# Minibinder replacements against an HSP90-like ATPase domain protein

The target is the histidine kinase/HSP90-like ATPase domain-containing protein of *Paenibacillus baekrokdamisoli*.

Target sequence, possibly a single domain of the protein: MEVNKIKECITQRYPKWNVYIEPSGRSVWVSMNDGGINFFEVEVREEGVGITRRREVEEIDFSGHDEAFKDLEETFIYIDKNLIMK

Starting minibinder, 93 residues: MDELEKFVEKVVREAFREFFSEDYKLVSVKVGYNVNKNGDELIVTIVVSIKYGDEEESVMFTVFVPPGDLEKLKRKIRLYLEKLSKEGFDYFN

Modelled complex:
């Protein structure tokens, strides 16, 4: 999936979020947050999309993403269902 | 590259040299950052691309520190890279 299309999809759905997008190797990495406590890391590959709620670096392990989806649309549904309102 | 990005890249490159064997090559370091709405938290996002033989993989991580606390920023970046070298190493195998 092209970087520009990913950027368009995210910014249309989350226009006020802070979004950082970086293609690297086989992945397009996305860091996105609402300026508060809702913070997600997203890895987009040809085979699917991984997503992790951001944790403090002291708590990170390398067991993989919190969830995986077939595409960005399912990922956005997950985000919307898991927003912490504060 | 601005001063914060230069500082972060330097920290990453120095930590990589310290924790990873010479078989690994640090291909690129990309840095993005912002301050939260309250102005009390600097959010730094880092993407590193690492090569081992013909394999090249990337990882993204984020650190949160008070704005201006470069010592804590350095410490958290080093902590992540040390963990990656010890626990995430098999990811490239």
């Amino acid at each position: 999936m092209e970087v520009n299309k990913i950027k368009e999809c995210i910014t249309q759905r989350y226009p006020k979020w802070n979004v950082y997008i970086e293609p690297s190797g086989r992945s397009v990495w996305v860091s996105m947050n609402d300026g508060g406590i809702n913070f997600f890391e997203v890895e987009v590959r040809e085979e699917g999309v991984g997503i992790t709620r951001r944790r403090e670096v002291e708590e990170i392990d390398f067991s993989g993403h919190d969830e995986a989806f077939k595409d960005l649309e399912e990922t956005f549904i997950y985000i919307d269902k898991n927003l912490i309102m504060k | 590259m601005d001063e914060l990005e230069k500082f972060v890249e330097k920290v990453v490159r120095e930590a990589f040299r310290e924790f990873f064997s010479e078989d690994y090559k640090l291909v690129s370091v990309k840095v993005g950052y912002n301050v939260n709405k309250n102005g009390d938290e600097l959010i730094v996002t880092i993407v590193v691309s690492i090569k081992y033989g013909d394999e090249e993989e990337s990882v993204m991580f984020t650190v949160f520190v008070p704005p201006g606390d470069l010592e804590k920023l350095k410490r958290k970046i080093r902590l992540y890279l040390e963990k990656l070298s010890k626990e995430g190493f098999d990811y490239f195998n």

All structures and changes in binding described here are computed predictions, not measurements.

## The loop at binder position 41 and the third strand

The first mutant carries p.Glu41Leu in a binder loop, and predicted affinity increases. The original glutamate sits close to target Glu56, putting negative charges side by side, whereas leucine rests against that residue without a charge. Binder Asn34 also gains a hydrogen bond to target Asn33, while binder Lys76 loses its salt bridge to target Glu56. Relief of repulsion is a likely reason for the net gain. This mutant becomes the working design, the reference for comparison until another improves on it.

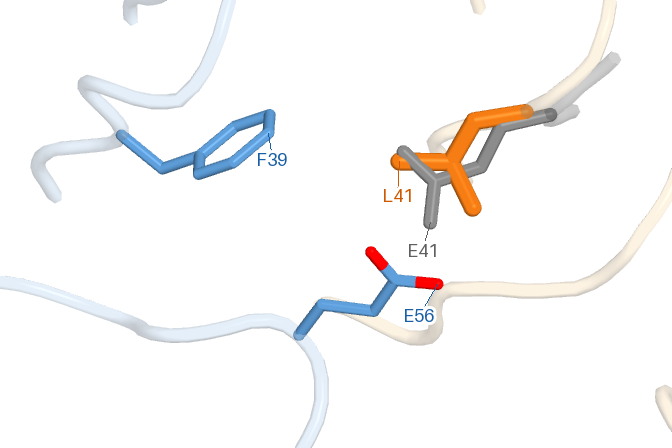
Binder p.Glu41Leu, with the old side chain in gray, the new one in orange, and target Phe39 and Glu56 in blue. Each close-up shows one of several predicted models, with close polar atoms joined by dashes; the discussion ignores those that don't recur across predictions.

With p.Met60Glu in the binder's third strand, predicted binding is far weaker. Methionine lies against target Trp29, Val30, Ser31 and Glu41; the mutant cannot be placed reliably on the target. A carboxylate here probably sacrifices nonpolar packing and repels target Glu41. Met60 stays.

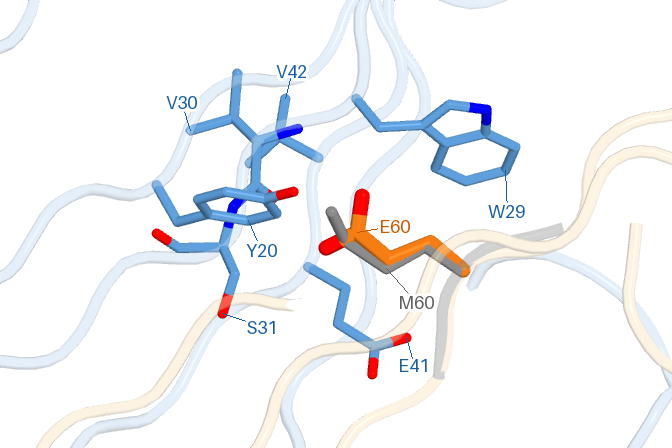
Binder p.Met60Glu laid onto the earlier design's pose, with target Tyr20, Trp29, Val30, Ser31, Glu41 and Val42.

The replacement p.Ser58Tyr, on the same strand, is computed to be favorable. Serine hydrogen-bonds to target Ser24 and Trp29, and tyrosine exchanges those bonds for packing against Ser24, Gly25 and Trp29. This patch appears to suit a broad aromatic surface better than a small polar group. Among other shifts, binder Leu41 now reaches target Phe39 and binder Leu79 reaches target Ile60, while binder Val47 leaves target Trp29. Tyr58 joins Leu41 in the working design.

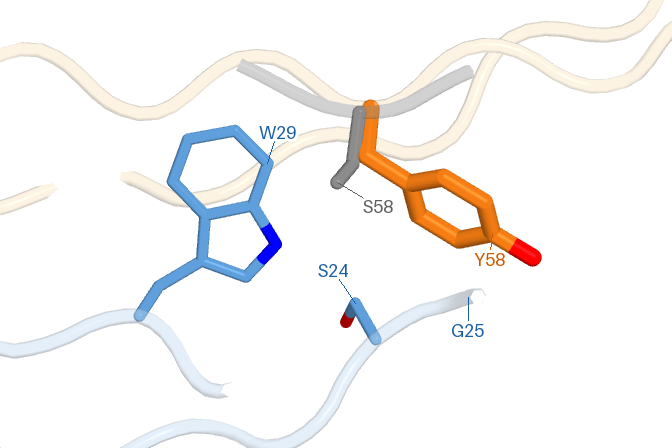
Binder p.Ser58Tyr beside target Ser24, Gly25 and Trp29.

## The second helix and binder positions 41 and 60

In the binder's second helix, p.Leu81Ile sends computed binding sharply down. Neither side chain is in sustained contact with the target. Nearby, binder Leu79 loses target Ile60, and binder Glu87 leaves target Phe62 and sits near the like charge of target Asp61, although binder Val59 picks up Phe62. The effect is presumably indirect: isoleucine branches next to the backbone and may alter how the helix sits in the binder. Leu81 is retained.

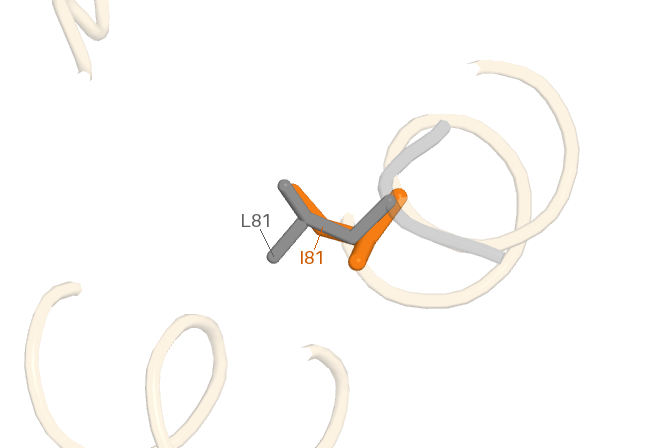
Binder p.Leu81Ile, with no target residue near enough to draw.

Back in the loop, p.Leu41Val is computed to be strongly unfavorable. Leucine touches both target Phe39 and Glu56 in the working design, but valine keeps only Glu56. Since both side chains are uncharged, the loss suggests that reach toward the aromatic ring matters as well as removal of the acid. The working design keeps leucine.

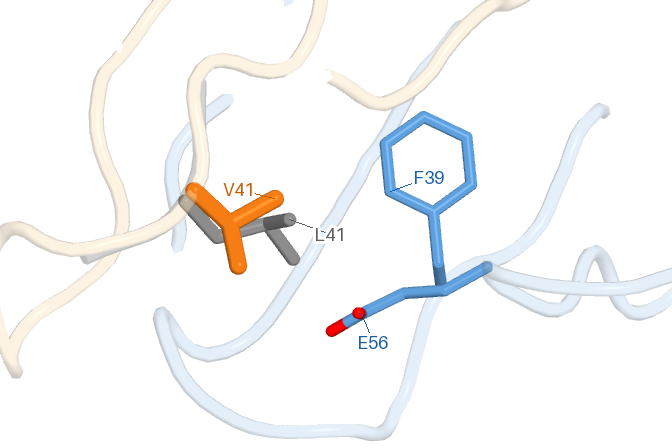
Binder p.Leu41Val with target Phe39 and Glu56.

Predicted affinity decreases with p.Tyr80Ala in the second helix. The tyrosine ring lies against target Ile60 and Phe62, which alanine only grazes. Binder Phe61 gains contact with both and binder Val59 with Phe62, while binder Leu79 and Glu87 lose their packing on this patch. The rearrangement apparently fails to make up for the missing ring, and the replacement is dropped.

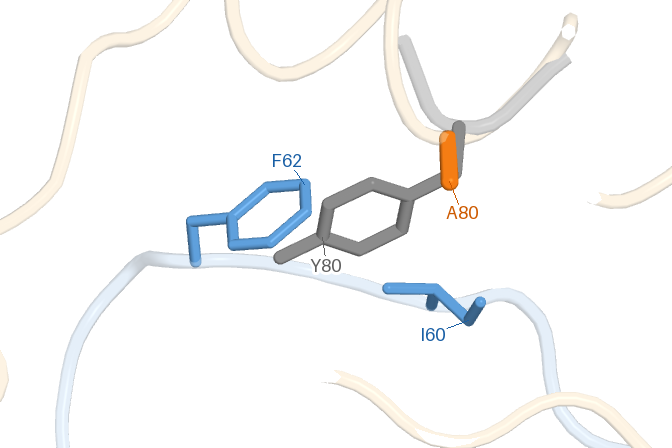
Binder p.Tyr80Ala opposite target Ile60 and Phe62.

For the third-strand mutant p.Met60Pro, computed binding goes down steeply. Methionine's contacts with target Trp29, Val30 and Glu41 give way to a complex too uncertain to interpret. Proline lacks a backbone NH and tends to distort strands. Like glutamate, it also lacks methionine's long nonpolar reach, which may be their shared problem. Met60 again stays.

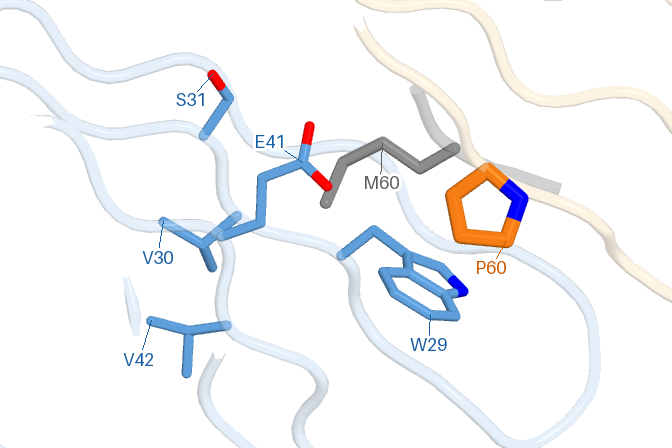
Binder p.Met60Pro with target Trp29, Val30, Ser31, Glu41 and Val42.

The second-helix replacement p.Glu87Tyr leaves predicted affinity essentially unchanged. Both glutamate and tyrosine lean on target Phe62, and the mutant loses the hydrogen bond from binder Lys83 to the backbone of target Ile60. Offering an aromatic partner to Phe62 brings no evident net benefit here, so Glu87 remains.

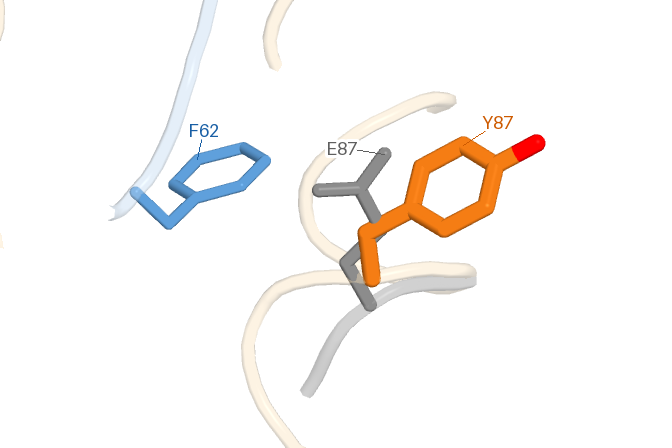
Binder p.Glu87Tyr next to target Phe62.

## The face of the binder's sheet

In the first strand, p.Asn34Leu makes predicted binding much weaker. Asparagine contacts target Asn18 and hydrogen-bonds to target Asn33; with leucine, no dependable bound arrangement emerges. Leucine is similar in size but its side chain cannot form hydrogen bonds, so polarity seems important beside these target amides. The replacement is not kept.

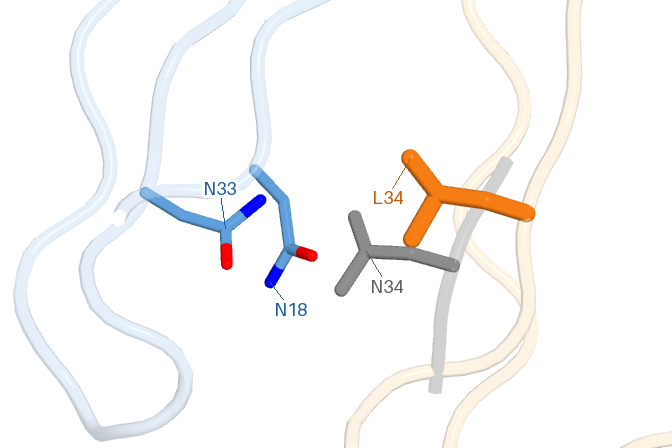
Binder p.Asn34Leu with target Asn18 and Asn33.

Also in the first strand, p.Lys30Trp greatly decreases predicted affinity. Lysine lies against target Glu22, whereas the mutant's position on the target is uncertain. A flexible, positive side chain plausibly suits that acidic neighbor better than a rigid, bulky indole does, although the modelled contact is packing and not a salt bridge. Lys30 is retained.

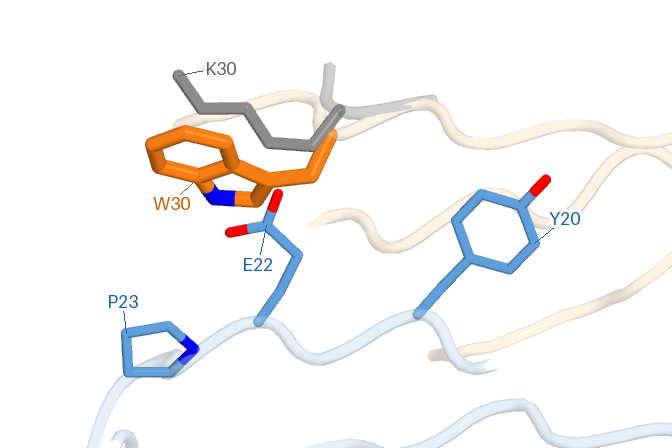
Binder p.Lys30Trp near target Tyr20, Glu22 and Pro23.

The mutant p.Thr62His, in the third strand, is computed to be highly unfavorable. Threonine hydrogen-bonds to target Glu41 through both its backbone and its side chain. Histidine yields no trustworthy model of the complex. It can form hydrogen bonds too, but its larger ring probably cannot reproduce the close geometry of the threonine hydroxyl. Thr62 stays.

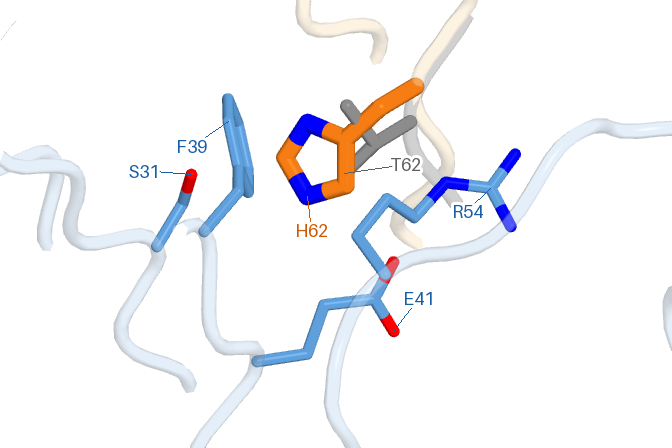
Binder p.Thr62His among target Ser31, Phe39, Glu41 and Arg54.

Computed binding goes far down with p.Thr45Met in the second strand. Threonine fits against target Tyr20 and Ser31 and hydrogen-bonds to the serine. The mutant has no reliable placement from which to read new contacts. Methionine removes the hydroxyl and adds length, and either could disrupt a close fit between the sheets. The working design is unchanged.

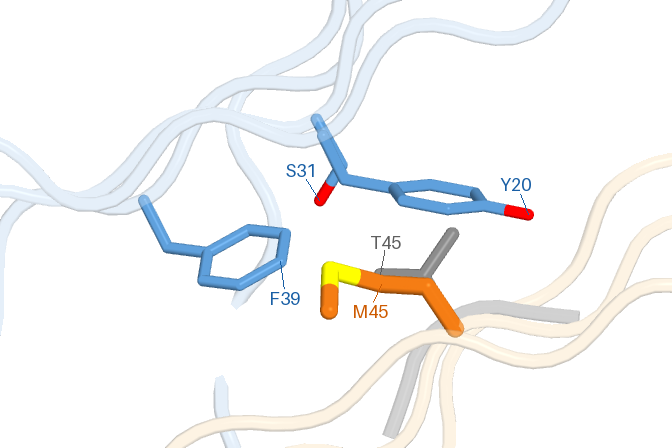
Binder p.Thr45Met facing target Tyr20, Ser31 and Phe39.

## The helix beside target Ile60 and Phe62

With p.Tyr80Phe in the second helix, predicted binding is weaker. Phenylalanine preserves the packing against target Ile60 and Phe62, and the contact that disappears lies elsewhere, between binder Leu41 and target Phe39. The local contacts do not explain why removing the hydroxyl matters. Tyrosine, preferred over both alanine and phenylalanine, stays.

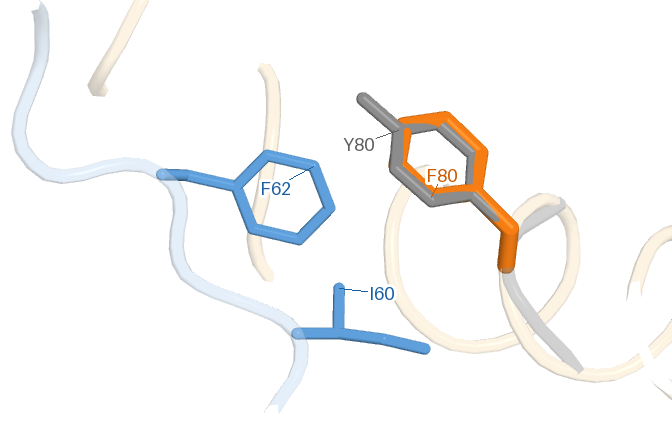
Binder p.Tyr80Phe beside target Ile60 and Phe62.

About a helical turn along, p.Lys83Arg produces a large decrease in predicted affinity. Lysine touches target Ile60 and Phe62 and hydrogen-bonds to the Ile60 backbone; arginine retains only the Phe62 contact. The charge is the same, so the broader guanidinium group may simply fit less well. The hydrogen bond alone is an unlikely explanation, since p.Glu87Tyr loses it at no clear cost. Lys83 is kept.

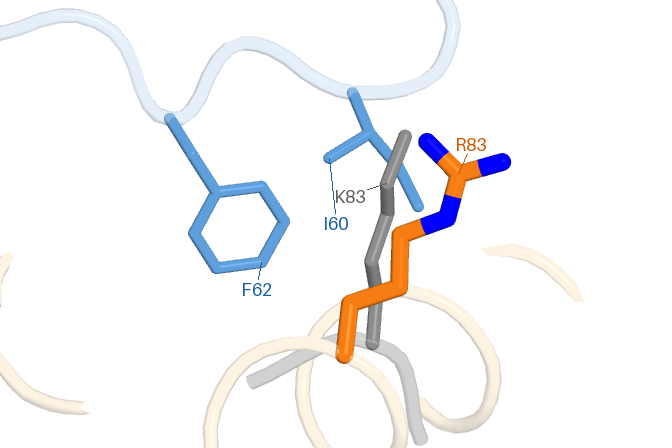
Binder p.Lys83Arg with target Ile60 and Phe62.

## The binder's loops

The loop replacement p.Lys37Asn makes predicted binding stronger. Asparagine gives up lysine's hydrogen bond to the backbone of target Asp34, but keeps both the packing and the backbone-to-backbone hydrogen bond with target Gly35. Binder Val47 also regains target Trp29. Asparagine often suits tight turns and may support this loop's shape, though the contacts do not clearly account for the gain. Asn37 enters the working design.

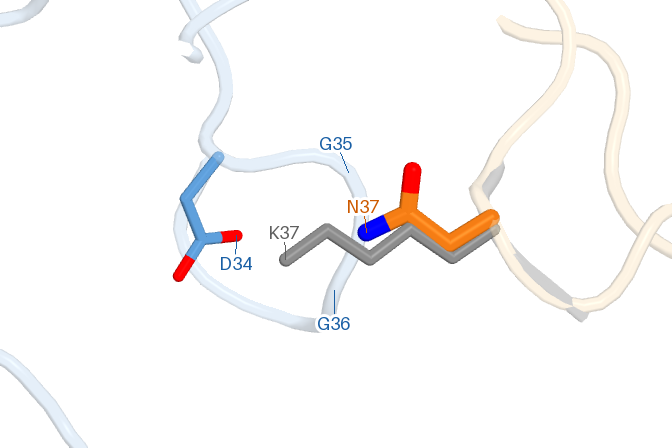
Binder p.Lys37Asn alongside target Asp34, Gly35 and Gly36.

With p.Leu41Phe, predicted affinity decreases sharply. Phenylalanine keeps leucine's contact with target Glu56 but loses target Phe39. Binder Thr62 gains contact with Phe39 while losing its backbone hydrogen bond to target Glu41, and binder Phe64 loses target Arg55. Both the smaller valine and the larger phenylalanine miss Phe39, suggesting that shape matters more here than added hydrophobic area. Leu41 remains.

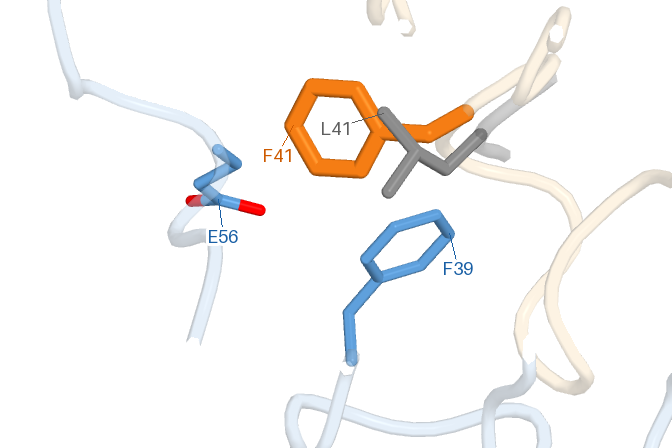
Binder p.Leu41Phe near target Phe39 and Glu56.

In the loop after the second helix, p.Phe89Tyr leaves computed binding about level. Neither ring makes lasting contact with the target, which fits the lack of effect. Binder Val47 loses target Trp29, hinting that this contact is not decisive by itself. The replacement is not carried forward.

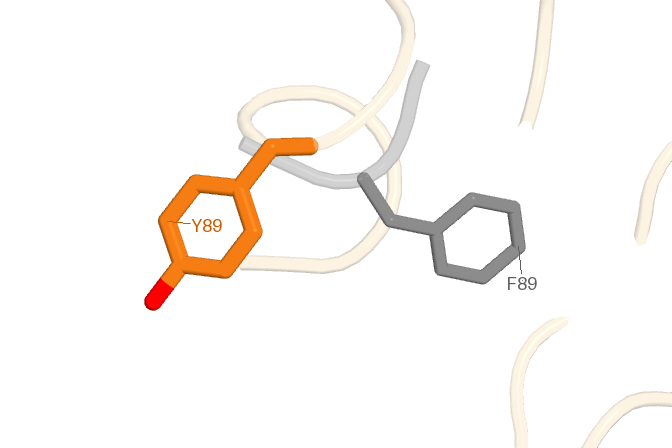
Binder p.Phe89Tyr, with no target residue within drawing range.

## The whole interface

The best design combines p.Lys37Asn, p.Glu41Leu and p.Ser58Tyr. Its predicted binding is much stronger than that of the starting design, and its interface is modelled with confidence.

Final sequence: MDELEKFVEKVVREAFREFFSEDYKLVSVKVGYNVNNNGDLLIVTIVVSIKYGDEEEYVMFTVFVPPGDLEKLKRKIRLYLEKLSKEGFDYFN

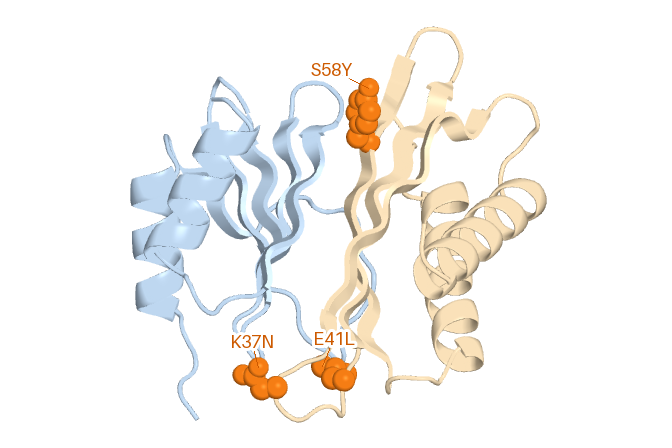
The final complex, with the target in pale blue, the binder in pale orange, and side chains that differ from the start as orange spheres.

Across the target's sheet, the predictions favor a mix of packing and compact polar groups. Binder position 58 does better with tyrosine over target Ser24, Gly25 and Trp29, and position 60 with a flexible, nonpolar methionine beside the same tryptophan. Binder Thr45, Thr62 and Asn34 supply hydrogen bonds to target Ser31, Glu41 and Asn33, respectively, and binder Lys30 lies against target Glu22. Each of these last four preferences rests on a single alternative.

In the binder's loops, the predictions favor asparagine at position 37, against target Gly35, and an uncharged, medium-sized leucine at position 41, spanning target Phe39 and Glu56. On the helix, they favor Tyr80 and Lys83 over target Ile60 and Phe62, with binder Leu81 preserved even though it makes no steady contact of its own.

The predictions argue against acidic side chains facing target Glu41 or Glu56, proline at binder position 60, and extra bulk at binder positions 30, 41, 45 and 62. They also discourage treating similar residues as interchangeable: at binder positions 41, 80, 81 and 83, even a close chemical relative weakens computed binding.